The target is an SCP2 domain-containing protein from Eubacteriales, possibly a single domain of it: MGPMEKMIQDVMDKKLKEDFPQIQLPAVMKARVTKATALAEEYEDDELKIEDKDAGRTFEAKLTGKWFEYNLKILTKDGDVDTRFPEVPGVRSKIQIQAGGTAAVALLYGELMPHIIGEVG

The starting binder is a nanobody: QGQLVESGGGLVQPGGSLRLSCADAGSTFPIVSMGWYRQAPGKERELVARIFGEVPWGYADFVKGRFTISRDNAKSTLYLQMNSLKPEDTAMYYCAKLVDGGSGRWKLYWGQGTRVTVSA

Structure prediction before any mutation:
Amino acid sequence: MGPMEKMIQDVMDKKLKEDFPQIQLPAVMKARVTKATALAEEYEDDELKIEDKDAGRTFEAKLTGKWFEYNLKILTKDGDVDTRFPEVPGVRSKIQIQAGGTAAVALLYGELMPHIIGEVG
Amino acid sequence: QGQLVESGGGLVQPGGSLRLSCADAGSTFPIVSMGWYRQAPGKERELVARIFGEVPWGYADFVKGRFTISRDNAKSTLYLQMNSLKPEDTAMYYCAKLVDGGSGRWKLYWGQGTRVTVSA
Repeated sequence: MGPMEKMIQDVMDKKLKEDFPQIQLPAVMKARVTKATALAEEYEDDELKIEDKDAGRTFEAKLTGKWFEYNLKILTKDGDVDTRFPEVPGVRSKIQIQAGGTAAVALLYGELMPHIIGEVG
Repeated sequence: QGQLVESGGGLVQPGGSLRLSCADAGSTFPIVSMGWYRQAPGKERELVARIFGEVPWGYADFVKGRFTISRDNAKSTLYLQMNSLKPEDTAMYYCAKLVDGGSGRWKLYWGQGTRVTVSA
């Protein structure tokens, strides 16, 4: 994170604490993957169009892949397990993350369940 | 799977307070999270507050510090303390729980709701 990005983050954090003291948790949190399972269930996405620009053509394709299921432990900003949270069982995602890896999770628009939005290195 | 039963709603004047309760008759599966939603006449149901375990994890912007969500795990009861009530808080308030239904399947359960009316 560059100095300007860090400064912007610090200003945002201060403003959130001043204006919304009841919202002490960030919208996106890190979580440790404690269990990772590839599910037998597959997904298909039938509405992909692939453009071959060299040939000047498009064709329809299917994207197929596997669902994964994870157990997660929410982390503090310092990377330690935050014991105030229970382990989150059975989070499904199309994103492959190894056990022991770090996921970024968010609570989306009016939902009660964290969603994995990516892996964090 | 137990049923959620809300209580504590009623008629209150602006500036008043109410404490909503949501009794969980019991779950055969672990509860992942719980929340309060509300629905005013002619509007869509909207999240008010949510809690993960015993840790509140977000309030709607309109709460502005007036409401506090909490959970008593020993009594299997979810609470919403509502202070400084305004007429625009008039709505049906619903408790919801998200449980791990096993095999990676989550299930969302709703209570029947309790009515809150805020009027002069």

The site consists mostly of target loops and strands: the L107 to P114 loop, the stretch from R84 to R92, and nearby residues including L25, P26, M29, E69 and I74. Numbering is sequential along each chain and follows no antibody scheme. All structures and outcomes here are computed predictions, and none has been measured. Each variant is made from the running best, initially the starting binder, and compared with it.

## Variant 1: R50D/G53L

In binder CDR2, R50 lies against target L107 and L112 and hydrogen-bonds to the E111 backbone, while G53 grazes target P86. The thing to know about R50D/G53L is that it weakens the predicted interaction. The variant cannot be placed reliably on the target. Aspartate lacks arginine's reach and hydrogen-bond donors, but the added bulk at 53 may also contribute.

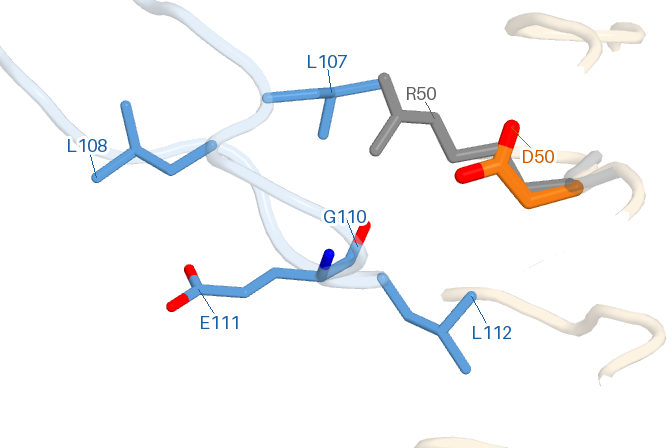
R50D laid onto the earlier pose near target L107, E111 and L112, with the old side chain gray, the new one orange and target residues blue. Dashes in these pictures mark polar contacts in a single prediction; the text goes by what most predictions agree on, which may be fewer bonds.

## Variant 2: R50E/F52Y

Binder R50, which bonds to the target E111 backbone, now changes along with F52, which rests on target F85 and V88. The pair tends to worsen modelled binding. No dependable pose emerges. An acid at 50 again looks unsuitable, although its effect cannot be separated from that of the tyrosine hydroxyl.

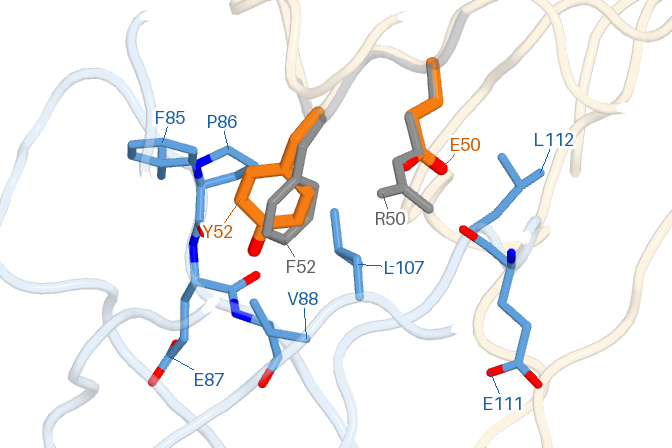
R50E/F52Y laid onto the earlier pose, near target F85, V88, L107 and E111.

## Variant 3: F52N

This mutation changes only the binder ring that meets target F85 and V88. Here F52N lowers predicted binding. The new contacts are uncertain, but a small polar amide is probably a poor substitute for a ring against these hydrophobic side chains.

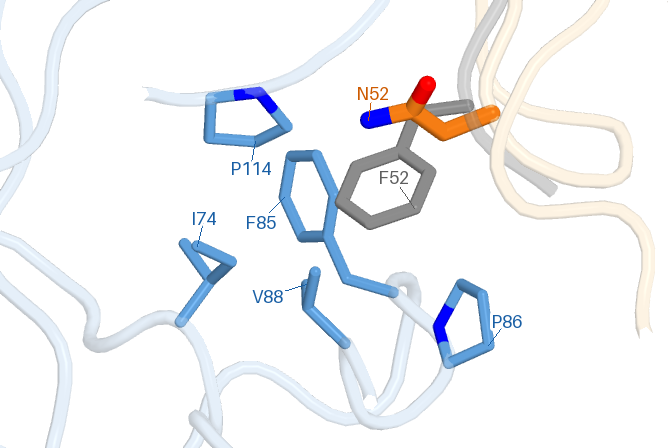
F52N laid onto the earlier pose, near target I74, F85, V88 and P114.

## Variant 4: W106G

W106, in binder CDR3, covers target G90 and M113. For W106G, predicted binding is about unchanged, and the starting binder remains the running best. Glycine only brushes target P89 and M113, so the large indole seems to add little net benefit.

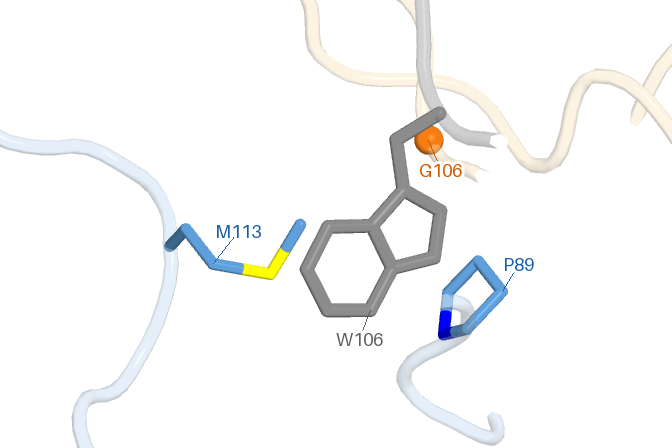
W106G near target P89 and M113, with the old binder laid onto the new pose.

## Variant 5: V32I/R50K

V32, in binder CDR1, touches target P89, while binder R50 engages target L107, L112 and the E111 backbone. Carrying V32I/R50K, the binder is predicted to bind better, and it becomes the running best.

I32 reaches target V88 as well as P89. K50 gives up the leucine packing but hydrogen-bonds to the target backbone at L108 and E111. Elsewhere, binder F52 gains target L107, binder A60 meets target Y109, and binder E54 forms a main-chain hydrogen bond with target R84. Fuller hydrophobic contact at 32 may help, though neither mutation is tested alone.

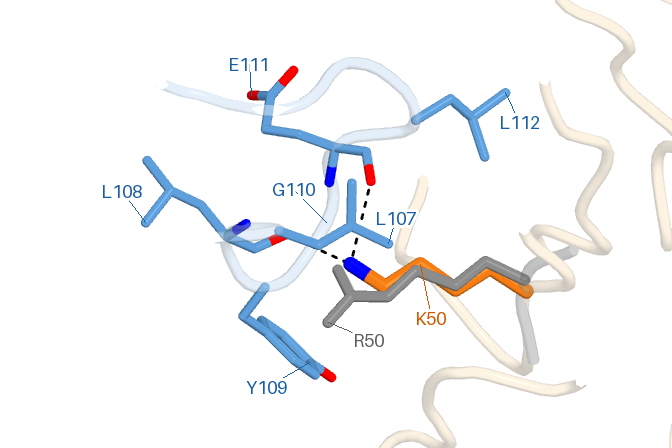
R50K beside the target loop from L107 to L112.

## Variant 6: L98W/G104Y

In binder CDR3, L98 sits against target L112 and M113, and G104 shares a main-chain hydrogen bond with target G90. The thing to know about L98W/G104Y is that it greatly weakens the computed interaction. No trustworthy placement results. Either large ring could crowd a closely fitted part of the interface.

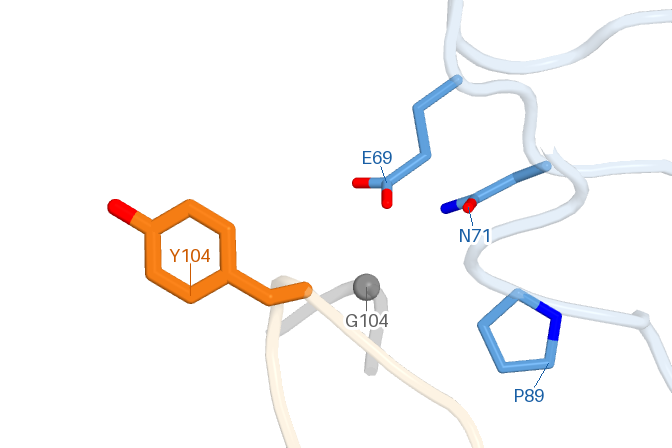
G104Y laid onto the earlier pose, near target E69, N71 and P89.

## Variant 7: I32L/L98P

Binder I32 contacts target V88 and P89, and binder L98 contacts target L112 and M113. Consider I32L/L98P, which tends to worsen predicted binding. Its bound arrangement is unresolved. Proline shortens the side chain at 98 and removes a backbone NH, which may disturb the base of CDR3.

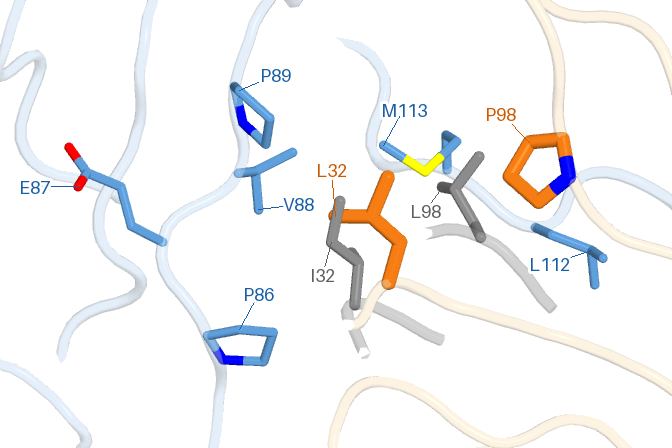
I32L/L98P with target V88, P89, L112 and M113.

## Variant 8: G53V/G104Y

Binder G53 skims target R84, F85 and P86, while the G104 backbone bonds to target G90. Here G53V/G104Y sharply lowers modelled binding. The contacts cannot be assigned with confidence. Glycine fits tight spaces and unusual backbone angles, and either position may depend on that.

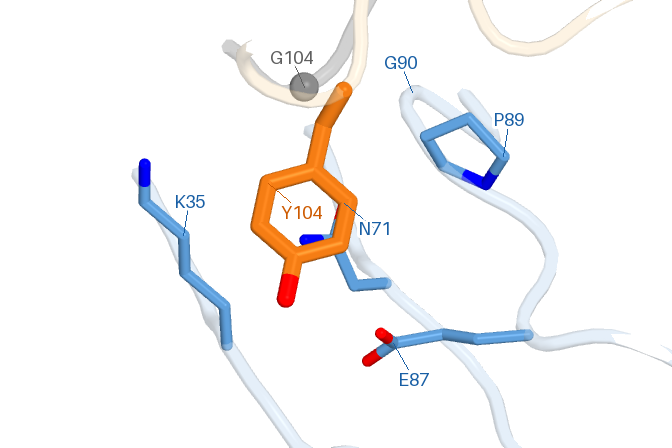
G104Y laid onto the earlier pose, near target N71, E87, P89 and G90.

## Variant 9: K50R/W106P

Binder K50 bonds to the target backbone at L108 and E111, and binder W106 lies over target G90 and M113. For K50R/W106P, the predicted binding is improved relative to the running best, and both mutations are carried forward with I32.

The restored arginine keeps those hydrogen bonds and adds contact with target L107, while proline covers the same residues as tryptophan did. Binder R105 gains a salt bridge to target E69, although binder W57 loses target F85 and binder A60 loses target Y109. Proline may steady CDR3, but the gain belongs to the pair.

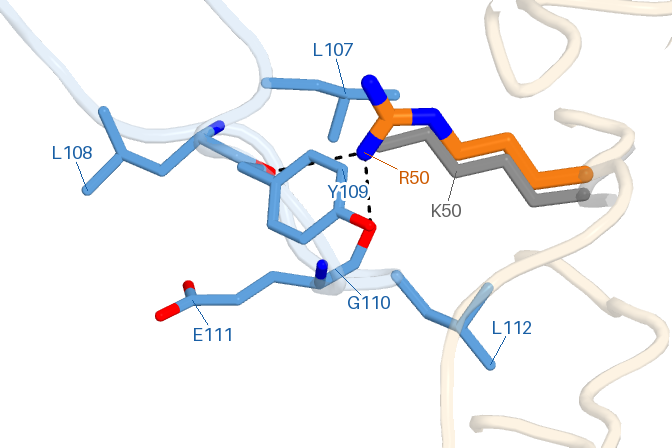
K50R beside the target loop from L107 to L112.

## Variant 10: S33A/G104Y

S33, in binder CDR1, nestles against target L112 and hydrogen-bonds to its backbone; binder G104 bonds to target G90. Carrying S33A/G104Y, the binder is expected to bind worse than the running best. A33 scarcely reaches L112, and Y104 trades the G90 bond for contact with target N71 and P89. Binder F52 also loses target M29. The tyrosine's new contacts apparently do not offset what the pair disrupts.

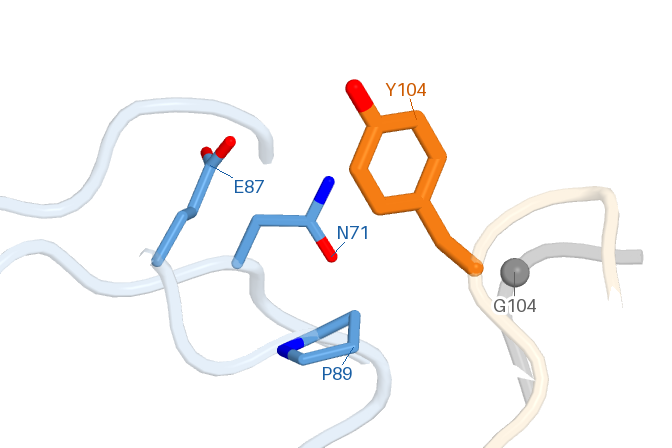
G104Y with target N71, E87 and P89.

## Variant 11: S33F

Binder S33, the hydrogen-bond partner of the target L112 backbone, now changes alone. The thing to know about S33F is that it severely weakens the predicted interaction. No reliable complex is obtained. A phenyl ring probably cannot fit where serine approaches the target main chain so closely.

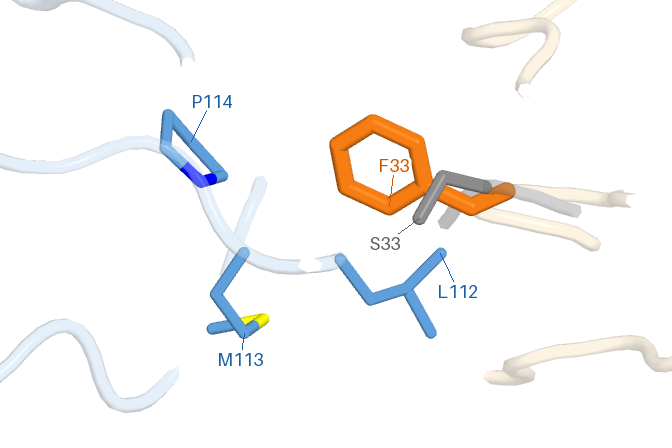
S33F with target L112, M113 and P114.

## Variant 12: S33T/F52I

Binder S33 holds target L112, and F52 now sits among target M29, I74, F85, V88 and P114. Consider S33T/F52I, which is predicted to worsen binding greatly. Its pose is uncertain. Both new side chains branch next to the backbone, which could crowd position 33 or fill the pocket around 52 less well than a flat ring.

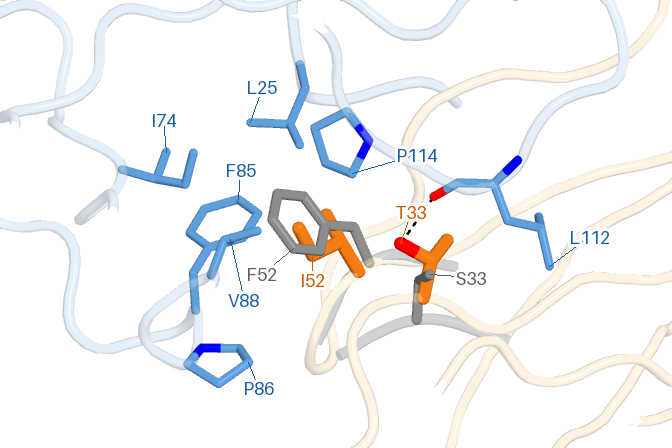
S33T/F52I with target I74, F85, V88, L112 and P114.

## Variant 13: I32L

Binder I32 leans on target V88 and P89. Here I32L keeps computed binding roughly steady and is not carried forward. Leucine shifts to target P86 and P89, and binder P106 also gains P89. Binder F52 loses target M29, and binder R105 loses its bridge to target E69. This tolerance suggests that L98P was the main liability in variant 7, albeit in a different background.

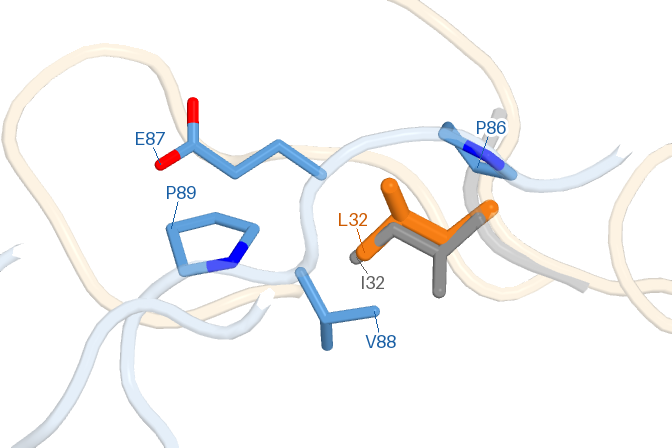
I32L beside target P86 to P89.

## Variant 14: R50K/R105D

Binder R50 touches target L107 and bonds to the L108 and E111 backbone. Binder R105 pairs with target E69 but lies near the like charge of target R92. For R50K/R105D, predicted binding is essentially unchanged, and the running best stays.

K50 contacts target L107 and L112 and keeps the E111 bond. D105 makes no lasting contact, and binder G104 loses its bond to target G90. Relief of repulsion might offset these losses, or the lost bonds may simply matter little.

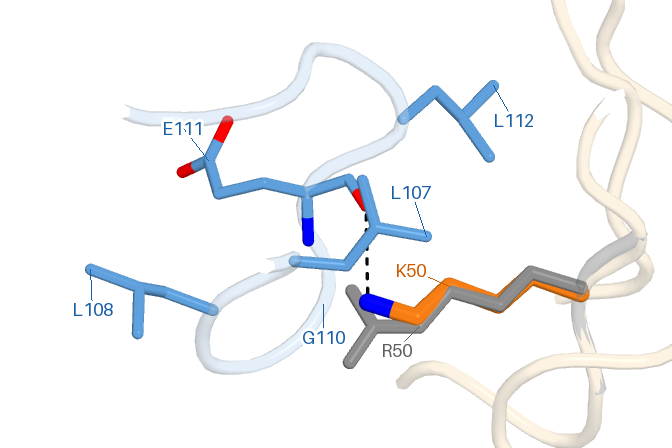
R50K with target L107, L108, E111 and L112.

## Variant 15: S33G/F52H

Binder S33 bonds to target L112, while F52 occupies the hydrophobic pocket around target F85. Carrying S33G/F52H, the binder is modelled to bind much like the running best, which is retained.

G33 hardly meets L112, but H52 hydrogen-bonds to that residue's backbone and rests on target F85 and L107. Binder W57 gains target I74 and F85, binder R105 meets target R92, and binder G104 loses its bond to target G90. Histidine may compensate by keeping a flat ring while replacing serine's hydrogen bond.

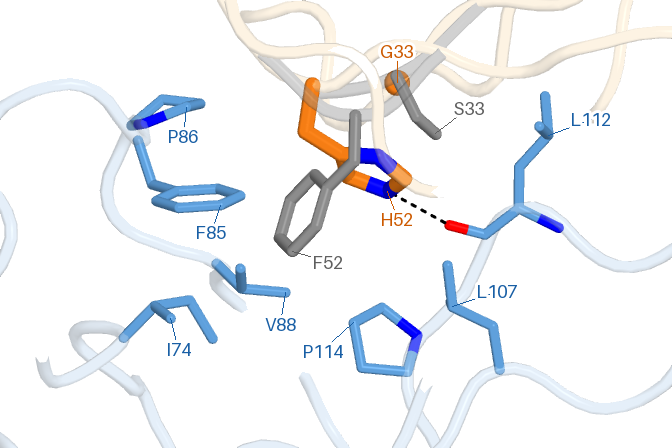
S33G/F52H with target F85, V88, L107 and L112.

## Variant 16: W57M

W57, in binder CDR2, spans target L25, M29, L107 and P114. The thing to know about W57M is that it strengthens the predicted interaction, giving a new running best. Methionine contacts target M29, F85 and L107, while binder V55 loses target L25. The contacts alone do not explain the gain; a flexible chain may settle into this hydrophobic patch more easily than a rigid indole.

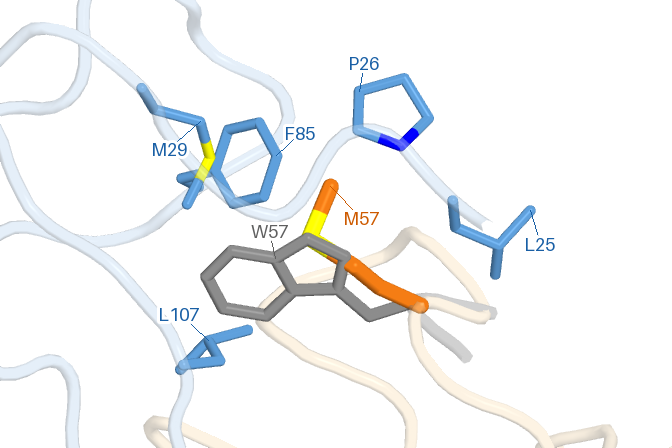
W57M near target L25, M29, F85 and L107, with the old binder laid onto the new pose.

## Variant 17: P30I

P30, in binder CDR1, has no persistent contact with the target. Consider P30I, which tends to improve predicted binding and is kept. Isoleucine reaches target P86, and binder P106 gains target P89. The likely benefit is added hydrophobic contact, perhaps helped by releasing proline's constraint on the loop.

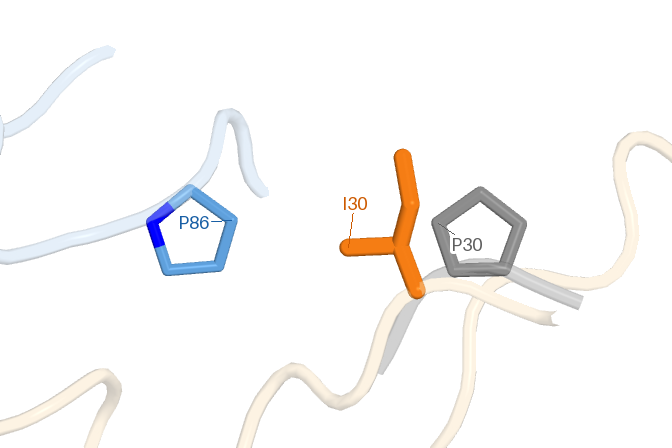
P30I with target P86.

## The resulting design

The best design overall is variant 17: QGQLVESGGGLVQPGGSLRLSCADAGSTFIIISMGWYRQAPGKERELVARIFGEVPMGYADFVKGRFTISRDNAKSTLYLQMNSLKPEDTAMYYCAKLVDGGSGRPKLYWGQGTRVTVSA

It differs from the start by P30I/V32I/W57M/W106P and is predicted to bind far better, with moderate confidence in the modelled interface.

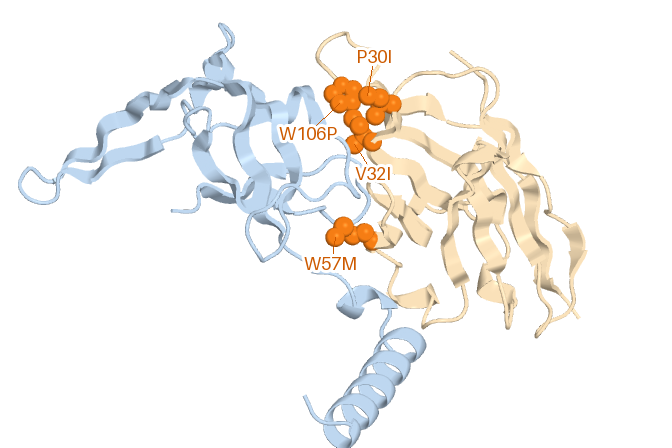
The whole final complex, with the target pale blue, the binder pale orange and side chains that differ from the start as orange spheres.

## What the target asks of a binder

The predictions favor hydrogen bonds to the exposed backbone of the target's L107 to L112 segment, surrounded by hydrophobic contact. Binder S33, framework Y37 and R50 supply those bonds, while binder L98 covers target L112 and M113. Position 50 suits a long, positive donor, either arginine or lysine, and position 33 suits a small residue.

Around target M29, F85 and L107, the favored binder residues are a flat ring at 52 and methionine rather than tryptophan at 57. Along target P86 to P89, they are aliphatic: isoleucine at 30, and isoleucine or leucine at 32. Binder position 106 needs no large side chain, and the salt bridge from 105 appears dispensable.

The clearest things to avoid are a bulky residue at 33 and a small polar amide at 52, each tested alone. Acids at 50, larger residues in place of G53 or G104, tryptophan or proline at 98, and S33T with F52I also fare poorly in the predictions, although that evidence comes only from paired mutations.